Target, a peptidase M15A C-terminal domain-containing protein from an Alphaproteobacteria bacterium: MKKTNNRISEHFNLWELTRSAIALRHGIPNIPAAREIERLTQLAKYILEPVRQNFAIPFSPSSGFRGPEVNRLAGSNPTSQHILGQAADFEIPTIANRTLADWIKDNLNFDQLILEFHQQDDPKSGWVHCSYRTHNNRKNCLIFDGRNYKEF

Starting nanobody: QVQLVESGGGLVQAGGSLRLSCAASGSDIKYLNMGWYRQAPGKQRELVAVIYTSGTTKYADSVEGRSTISSDNAKNTVYLQLSSLKPEDTAVYYCNAEPVGPFGSSGGKEYWGQGTQVTVSS

The two are predicted to dock like this:
Amino acid sequence: MKKTNNRISEHFNLWELTRSAIALRHGIPNIPAAREIERLTQLAKYILEPVRQNFAIPFSPSSGFRGPEVNRLAGSNPTSQHILGQAADFEIPTIANRTLADWIKDNLNFDQLILEFHQQDDPKSGWVHCSYRTHNNRKNCLIFDGRNYKEF
Amino acid sequence: QVQLVESGGGLVQAGGSLRLSCAASGSDIKYLNMGWYRQAPGKQRELVAVIYTSGTTKYADSVEGRSTISSDNAKNTVYLQLSSLKPEDTAVYYCNAEPVGPFGSSGGKEYWGQGTQVTVSS
Repeated sequence: MKKTNNRISEHFNLWELTRSAIALRHGIPNIPAAREIERLTQLAKYILEPVRQNFAIPFSPSSGFRGPEVNRLAGSNPTSQHILGQAADFEIPTIANRTLADWIKDNLNFDQLILEFHQQDDPKSGWVHCSYRTHNNRKNCLIFDGRNYKEF
Repeated sequence: QVQLVESGGGLVQAGGSLRLSCAASGSDIKYLNMGWYRQAPGKQRELVAVIYTSGTTKYADSVEGRSTISSDNAKNTVYLQLSSLKPEDTAVYYCNAEPVGPFGSSGGKEYWGQGTQVTVSS
């Protein structure tokens, strides 16, 4: 398995950015094309690697690229940035998700940054969703508490 | 945190029917992929049925054609209707939930109920 991994940056490989429990459950492939691989490479370079460098704790995203068939099964909008290879979901062991999100907000250029399923009174709750575009990054910062979005 | 409480298990004769219920709290089920799994003694836990937030369903081959998974958003509850039950359907049935953000994000989180026993006698 590790000899078939394409490393896309110093600390991240393609396999960990393309794994999918939904794909495995349904027995369908989750294979990015060259365009999505390029976008994943940019995401790693400008988001994942700076985060990895700053916190100095290894982590692996829970979700990255999600092909159109896998995305449809997940019930996600067909315009999801996960389809494009532009988004990842992650947490860092021992780091509160609020701390992680605040650092990204203050230090990186990103398109969308969301604290997903995050409770105000539990800074460790939920996970972080972050996307990156080569051009026209919006720098939207949102918290989803399981019911409503709000800006932060 | 999401909490799941199963009900509806019990003893049933072969050829009979049961409806299993899974009441969720802590999140609206419209943001949860919900599923039923089962584990017979000495076997691995296996998927029975899943309903995604889109409404799309998937069934294991062993129950296809004799099971229906459905949701009731108003009651925040997911159901598994089993019919034409066989002794090999005997197992503990578990409810499972996977939160999905409205933009399709997934934190890899899973929540499980305590399980409900289904026993099918001949």

The site had a helical side and a neighboring surface of strands and loops. The binder's CDR2 lay against target helix residues I22, R25, H26, L73 and A74. CDR3 reached the target's polar S62, R66, D89, E91 and E116 and its aromatic W127 and Y149, and shared target F117 and F144 with CDR1. All structures and outcomes here were computed, not measured.

Trial 1 combined N33R in CDR1 with G108T in CDR3, and predicted binding was far weaker. Binder N33 had only grazed target A74, whereas the arginine sat near target R25, which lost its hydrogen bond to binder Y52. The threonine packed against target S62. Charge repulsion was a plausible cause, though neither mutation was tested alone. Both were dropped.

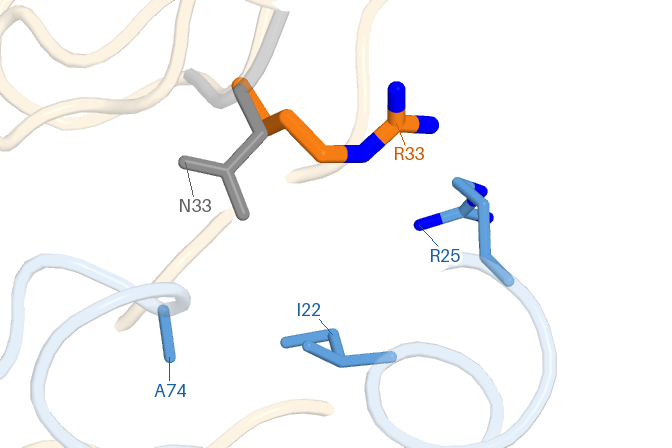
N33R near target I22, R25 and A74, with the old side chain gray, the new one orange and target residues blue. The close-ups each come from a single predicted structure, whose polar contacts are dashed; some don't hold up in repeat predictions, and the text doesn't count them.

Trial 2, T53P with S54E in CDR2, ranked worse than the start. Proline lacked the hydroxyl through which binder T53 had bonded to the backbone of target A74, while glutamate rested on target G75 as serine had. Loop strain or the added charge may have mattered. The starting design stayed.

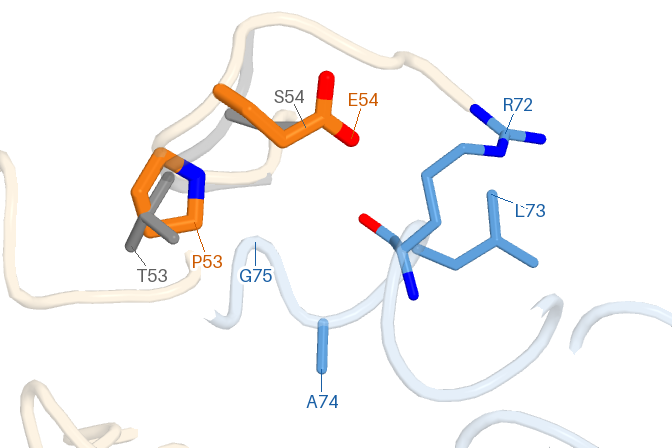
T53P and S54E beside target R72, L73, A74 and G75.

Trial 3 paired V50N in CDR2 with P102Y in CDR3 and was predicted to bind better. Binder P102 had lain against target F144 and Y149; tyrosine packed against target N77 and Y149 and hydrogen-bonded to Y149 through its backbone. Binder position 50 made only glancing contact before and after. Elsewhere, binder T56 and K58 gained packing on target L73, and binder F103 on target Q112. The credit could not be divided, and both mutations entered the best design so far.

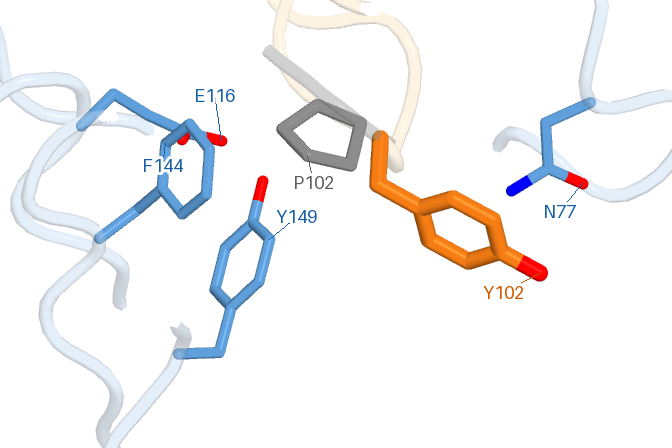
P102Y among target N77, E116, F144 and Y149.

In trial 4, G107Q and G108T in CDR3 were strongly disfavored by the calculation. Both glycines had made little contact. Glutamine hydrogen-bonded to target S20, S63 and the backbone of A21 and I22, and threonine packed on target S62. However, binder Y52 lost its packing on target I22 and its hydrogen bonds to R25 and H26. The added bulk apparently displaced more valuable contacts, and the pair was discarded.

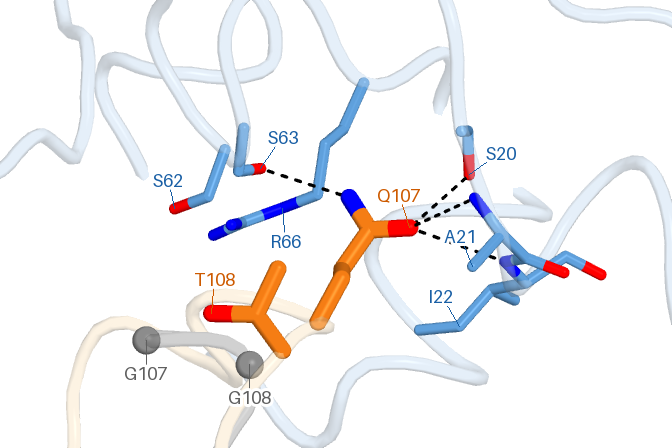
G107Q and G108T with target S20, A21, I22, S62, S63 and R66, the old binder overlaid on the new pose.

Trial 5, T53I alone, ranked about level with the best design so far. The hydrogen bond to the backbone of target A74 gave way to packing along A74, G75 and S76. This looked like an even exchange, and threonine was retained.

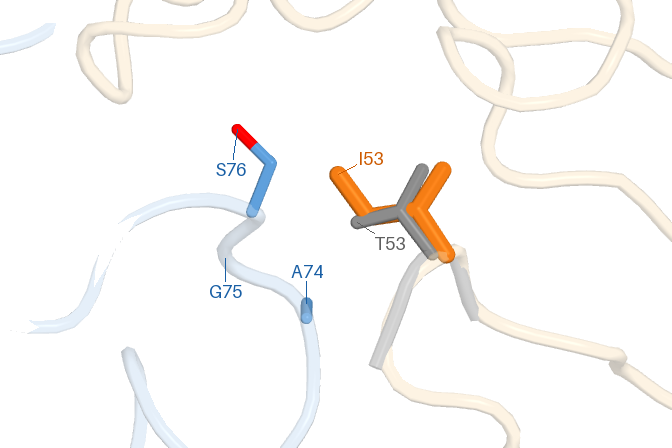
T53I beside target A74, G75 and S76.

Trial 6 introduced I29L in CDR1, K58P in CDR2 and S106R in CDR3, and predicted binding was stronger. Arginine kept the hydrogen bonds that the serine's backbone had made to target S62 and D89, and its longer side chain reached target I22. Proline packed on target H26 and L73 as lysine had, and binder position 29 still had no lasting contact. Binder T53 switched its hydrogen bond from target A74 to S76. All three mutations were carried forward, their separate shares unresolved.

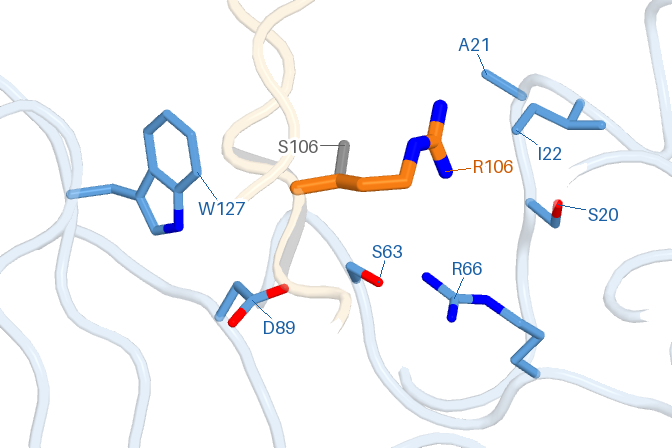
S106R with target S20, A21, I22, S63, R66, D89 and W127.

Trial 7, the reversion Y102P, left predicted binding essentially unchanged. Proline kept a backbone hydrogen bond to target N77 and packing on Y149, and traded the hydrogen bond to Y149 for packing on F144. Either ring seemed to suit this aromatic patch. Tyrosine stayed.

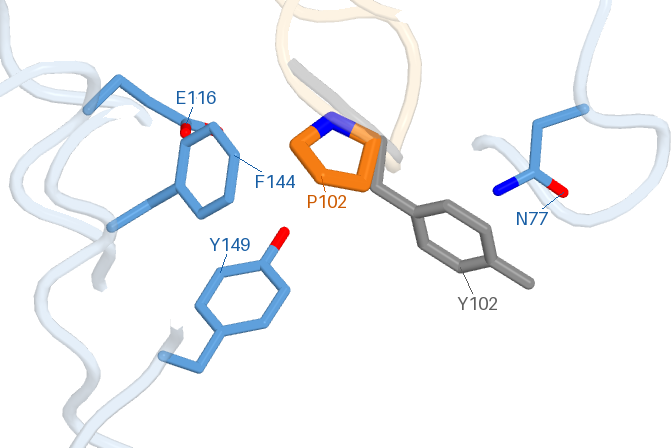
Y102P among target N77, E116, F144 and Y149.

In trial 8, Y31L in CDR1 was computed to be favorable. Leucine packed against target F117 and F144, just as tyrosine had, while binder E98 lost a salt bridge to target R25 and binder F103 lost contact with target L142. The contacts did not explain the gain, although a smaller, nonpolar side chain may have fitted the phenylalanines better. Y31L joined the best design so far.

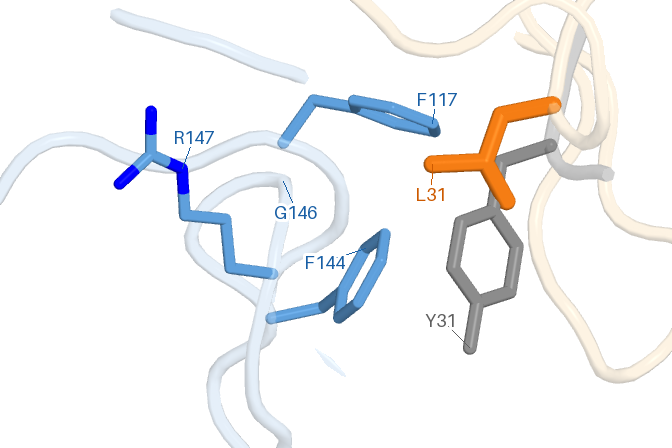
Y31L near target F117, F144, G146 and R147.

Trial 9, N33S with P58T, ranked far worse. Binder position 33 lost its faint contact with target I22. Where proline had packed on target H26 and L73, threonine merely brushed H26. Binder framework residues Y37 and L47 lost their contacts with target R25, and binder N50 its hydrogen bond to H26, suggesting a looser hold on the helices. Neither mutation was kept.

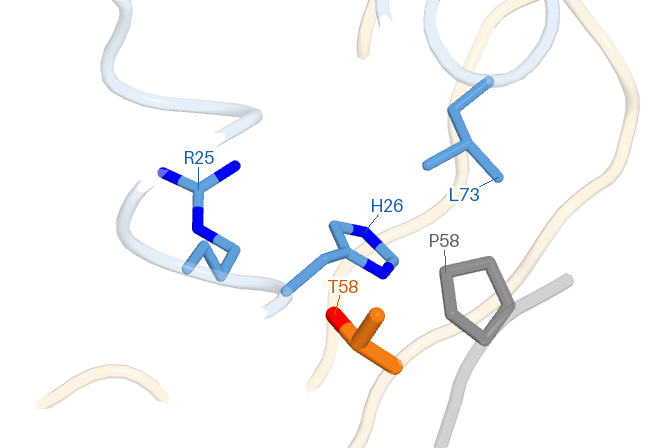
P58T near target R25, H26 and L73.

Trial 10 made P58T by itself and was predicted to bind much worse. Threonine packed on target H26 but not L73, and hydrogen bonds from binder Y37, N50 and T53 to target R25, H26 and S76, respectively, disappeared. This mutation alone was thus enough for a large loss, perhaps because the rigid proline had helped position its neighbors. Proline stayed.

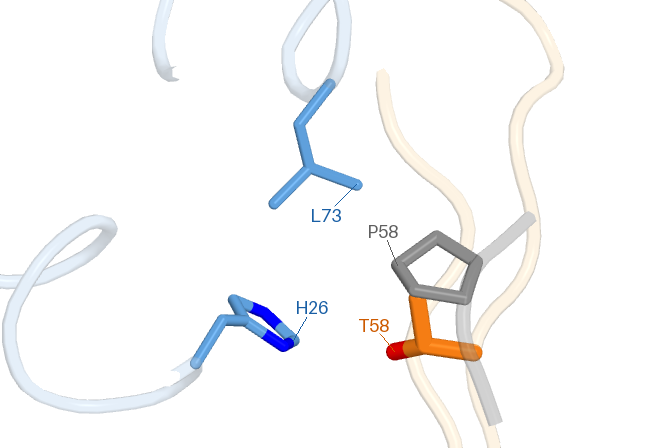
P58T beside target H26 and L73.

Trial 11 combined Y52S and T53A, which the calculation strongly disfavored. Binder Y52 had packed among target I22, H26, L73 and A74 while hydrogen-bonding to R25 and H26; serine only skimmed A74 and G75. Alanine gave up the threonine's hydrogen bond to target S76, and binder S54 and T56 lost theirs to the backbone of target L73. Losing the ring was the likelier cause, since position 53 had tolerated isoleucine. Both mutations were dropped.

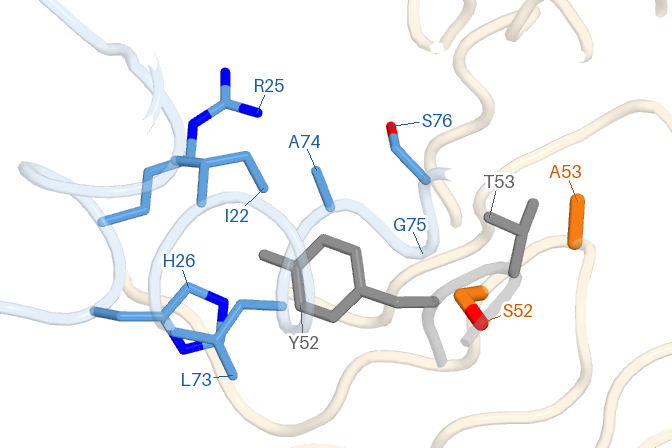
Y52S and T53A with target I22, R25, H26, L73, A74, G75 and S76.

With G104R in CDR3, trial 12 gave far weaker predicted binding. The glycine's backbone had hydrogen-bonded to target R66. The variant could not be placed reliably, so its contacts were unknown, but a long, positive side chain may have been crowded or repelled near that target arginine. Glycine was retained.

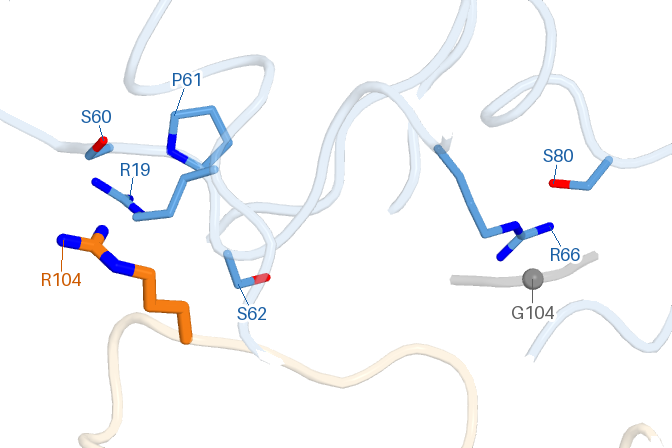
G104R, overlaid on the earlier design's pose, with target R19, S60, P61, S62, R66 and S80.

Trial 13 brought together Y102H, F103L and S105R and was computed to be highly unfavorable. Beforehand, binder Y102 had rested on target Y149, binder F103 had packed on target Q112, I114 and Y149, and binder S105 had hydrogen-bonded to target E116 and W127 beside H129. No trustworthy arrangement of the new complex emerged. Arginine may have overfilled the serine's niche, but no single mutation could be blamed, and none was kept.

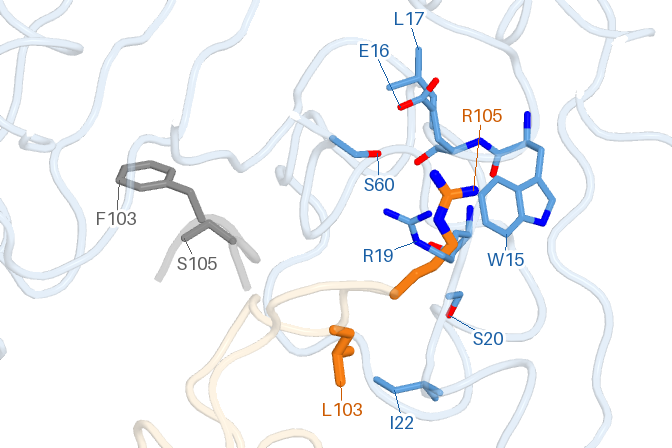
S105R and F103L, overlaid on the earlier design's pose, with target W15, E16, L17, R19, S20, I22 and S60.

Trial 14, Y52L, ranked far worse than the best design so far. Leucine packed on target L73 and G75 but lost the tyrosine's contacts with I22, R25, H26 and A74. Hydrophobicity alone seemed insufficient: the position appeared to need a ring spanning both helices and a hydroxyl for hydrogen bonding. Tyrosine stayed.

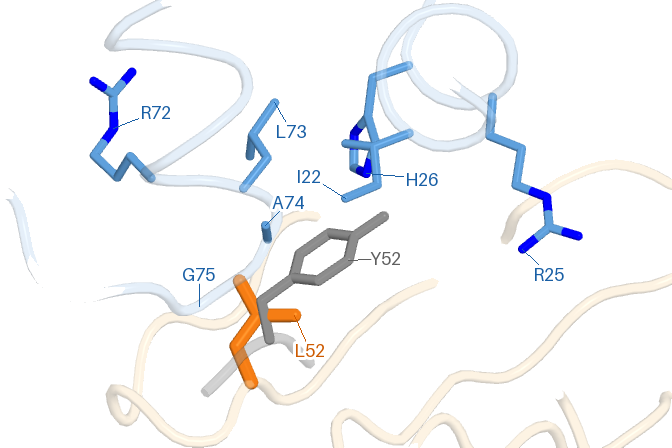
Y52L with target I22, R25, H26, R72, L73, A74 and G75.

Trial 15 combined the reversions P58K and Y102P, and predicted binding was much weaker. Lysine packed on target H26 without reaching L73, and binder T53 and S54 lost their hydrogen bonds to target S76 and L73. The proline at 102 packed on target F144 and Y149 but lacked the backbone hydrogen bonds to N77 and Y149. Because Y102P had been neutral in an earlier background, P58K was the more probable cause. Neither was adopted.

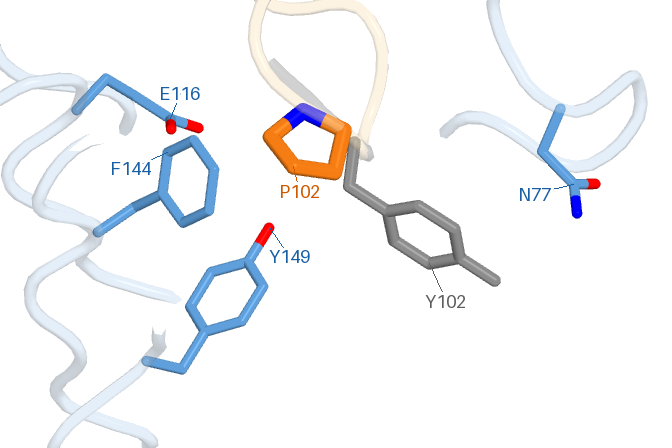
Y102P near target N77, E116, F144 and Y149.

The overall best design carried I29L, Y31L, V50N, K58P, P102Y and S106R. It ranked far better than the start, and its interface was predicted with confidence.

Final nanobody: QVQLVESGGGLVQAGGSLRLSCAASGSDLKLLNMGWYRQAPGKQRELVANIYTSGTTPYADSVEGRSTISSDNAKNTVYLQLSSLKPEDTAVYYCNAEPVGYFGSRGGKEYWGQGTQVTVSS

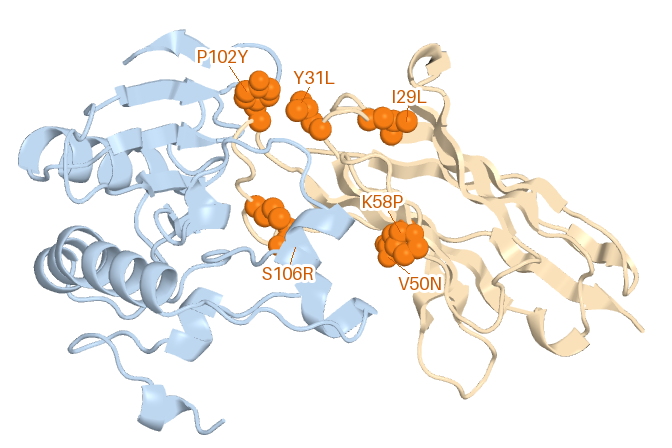
The whole final complex, with the target pale blue, the binder pale orange and side chains that differ from the start as orange spheres.

Against the target's helices, the predictions favored tyrosine at binder position 52 and proline at 58, both bridging target H26 and L73, amid hydrogen bonds from binder Y37, N50, T53, S54 and T56. Against target F117 and F144 they preferred leucine to tyrosine at binder position 31. The favored CDR3 had tyrosine or proline at 102, phenylalanine at 103, glycine at 104 and serine at 105, followed by R106 on target I22 and K109 paired with target E91, though only 102 and 104 were varied alone.

The predictions disfavored smaller side chains at binder position 52, replacement of P58, and arginine at 104. Evidence from combined mutations also argued against arginine at binder positions 33 and 105 and against bulk at 107 and 108, where new contacts came with losses around binder Y52.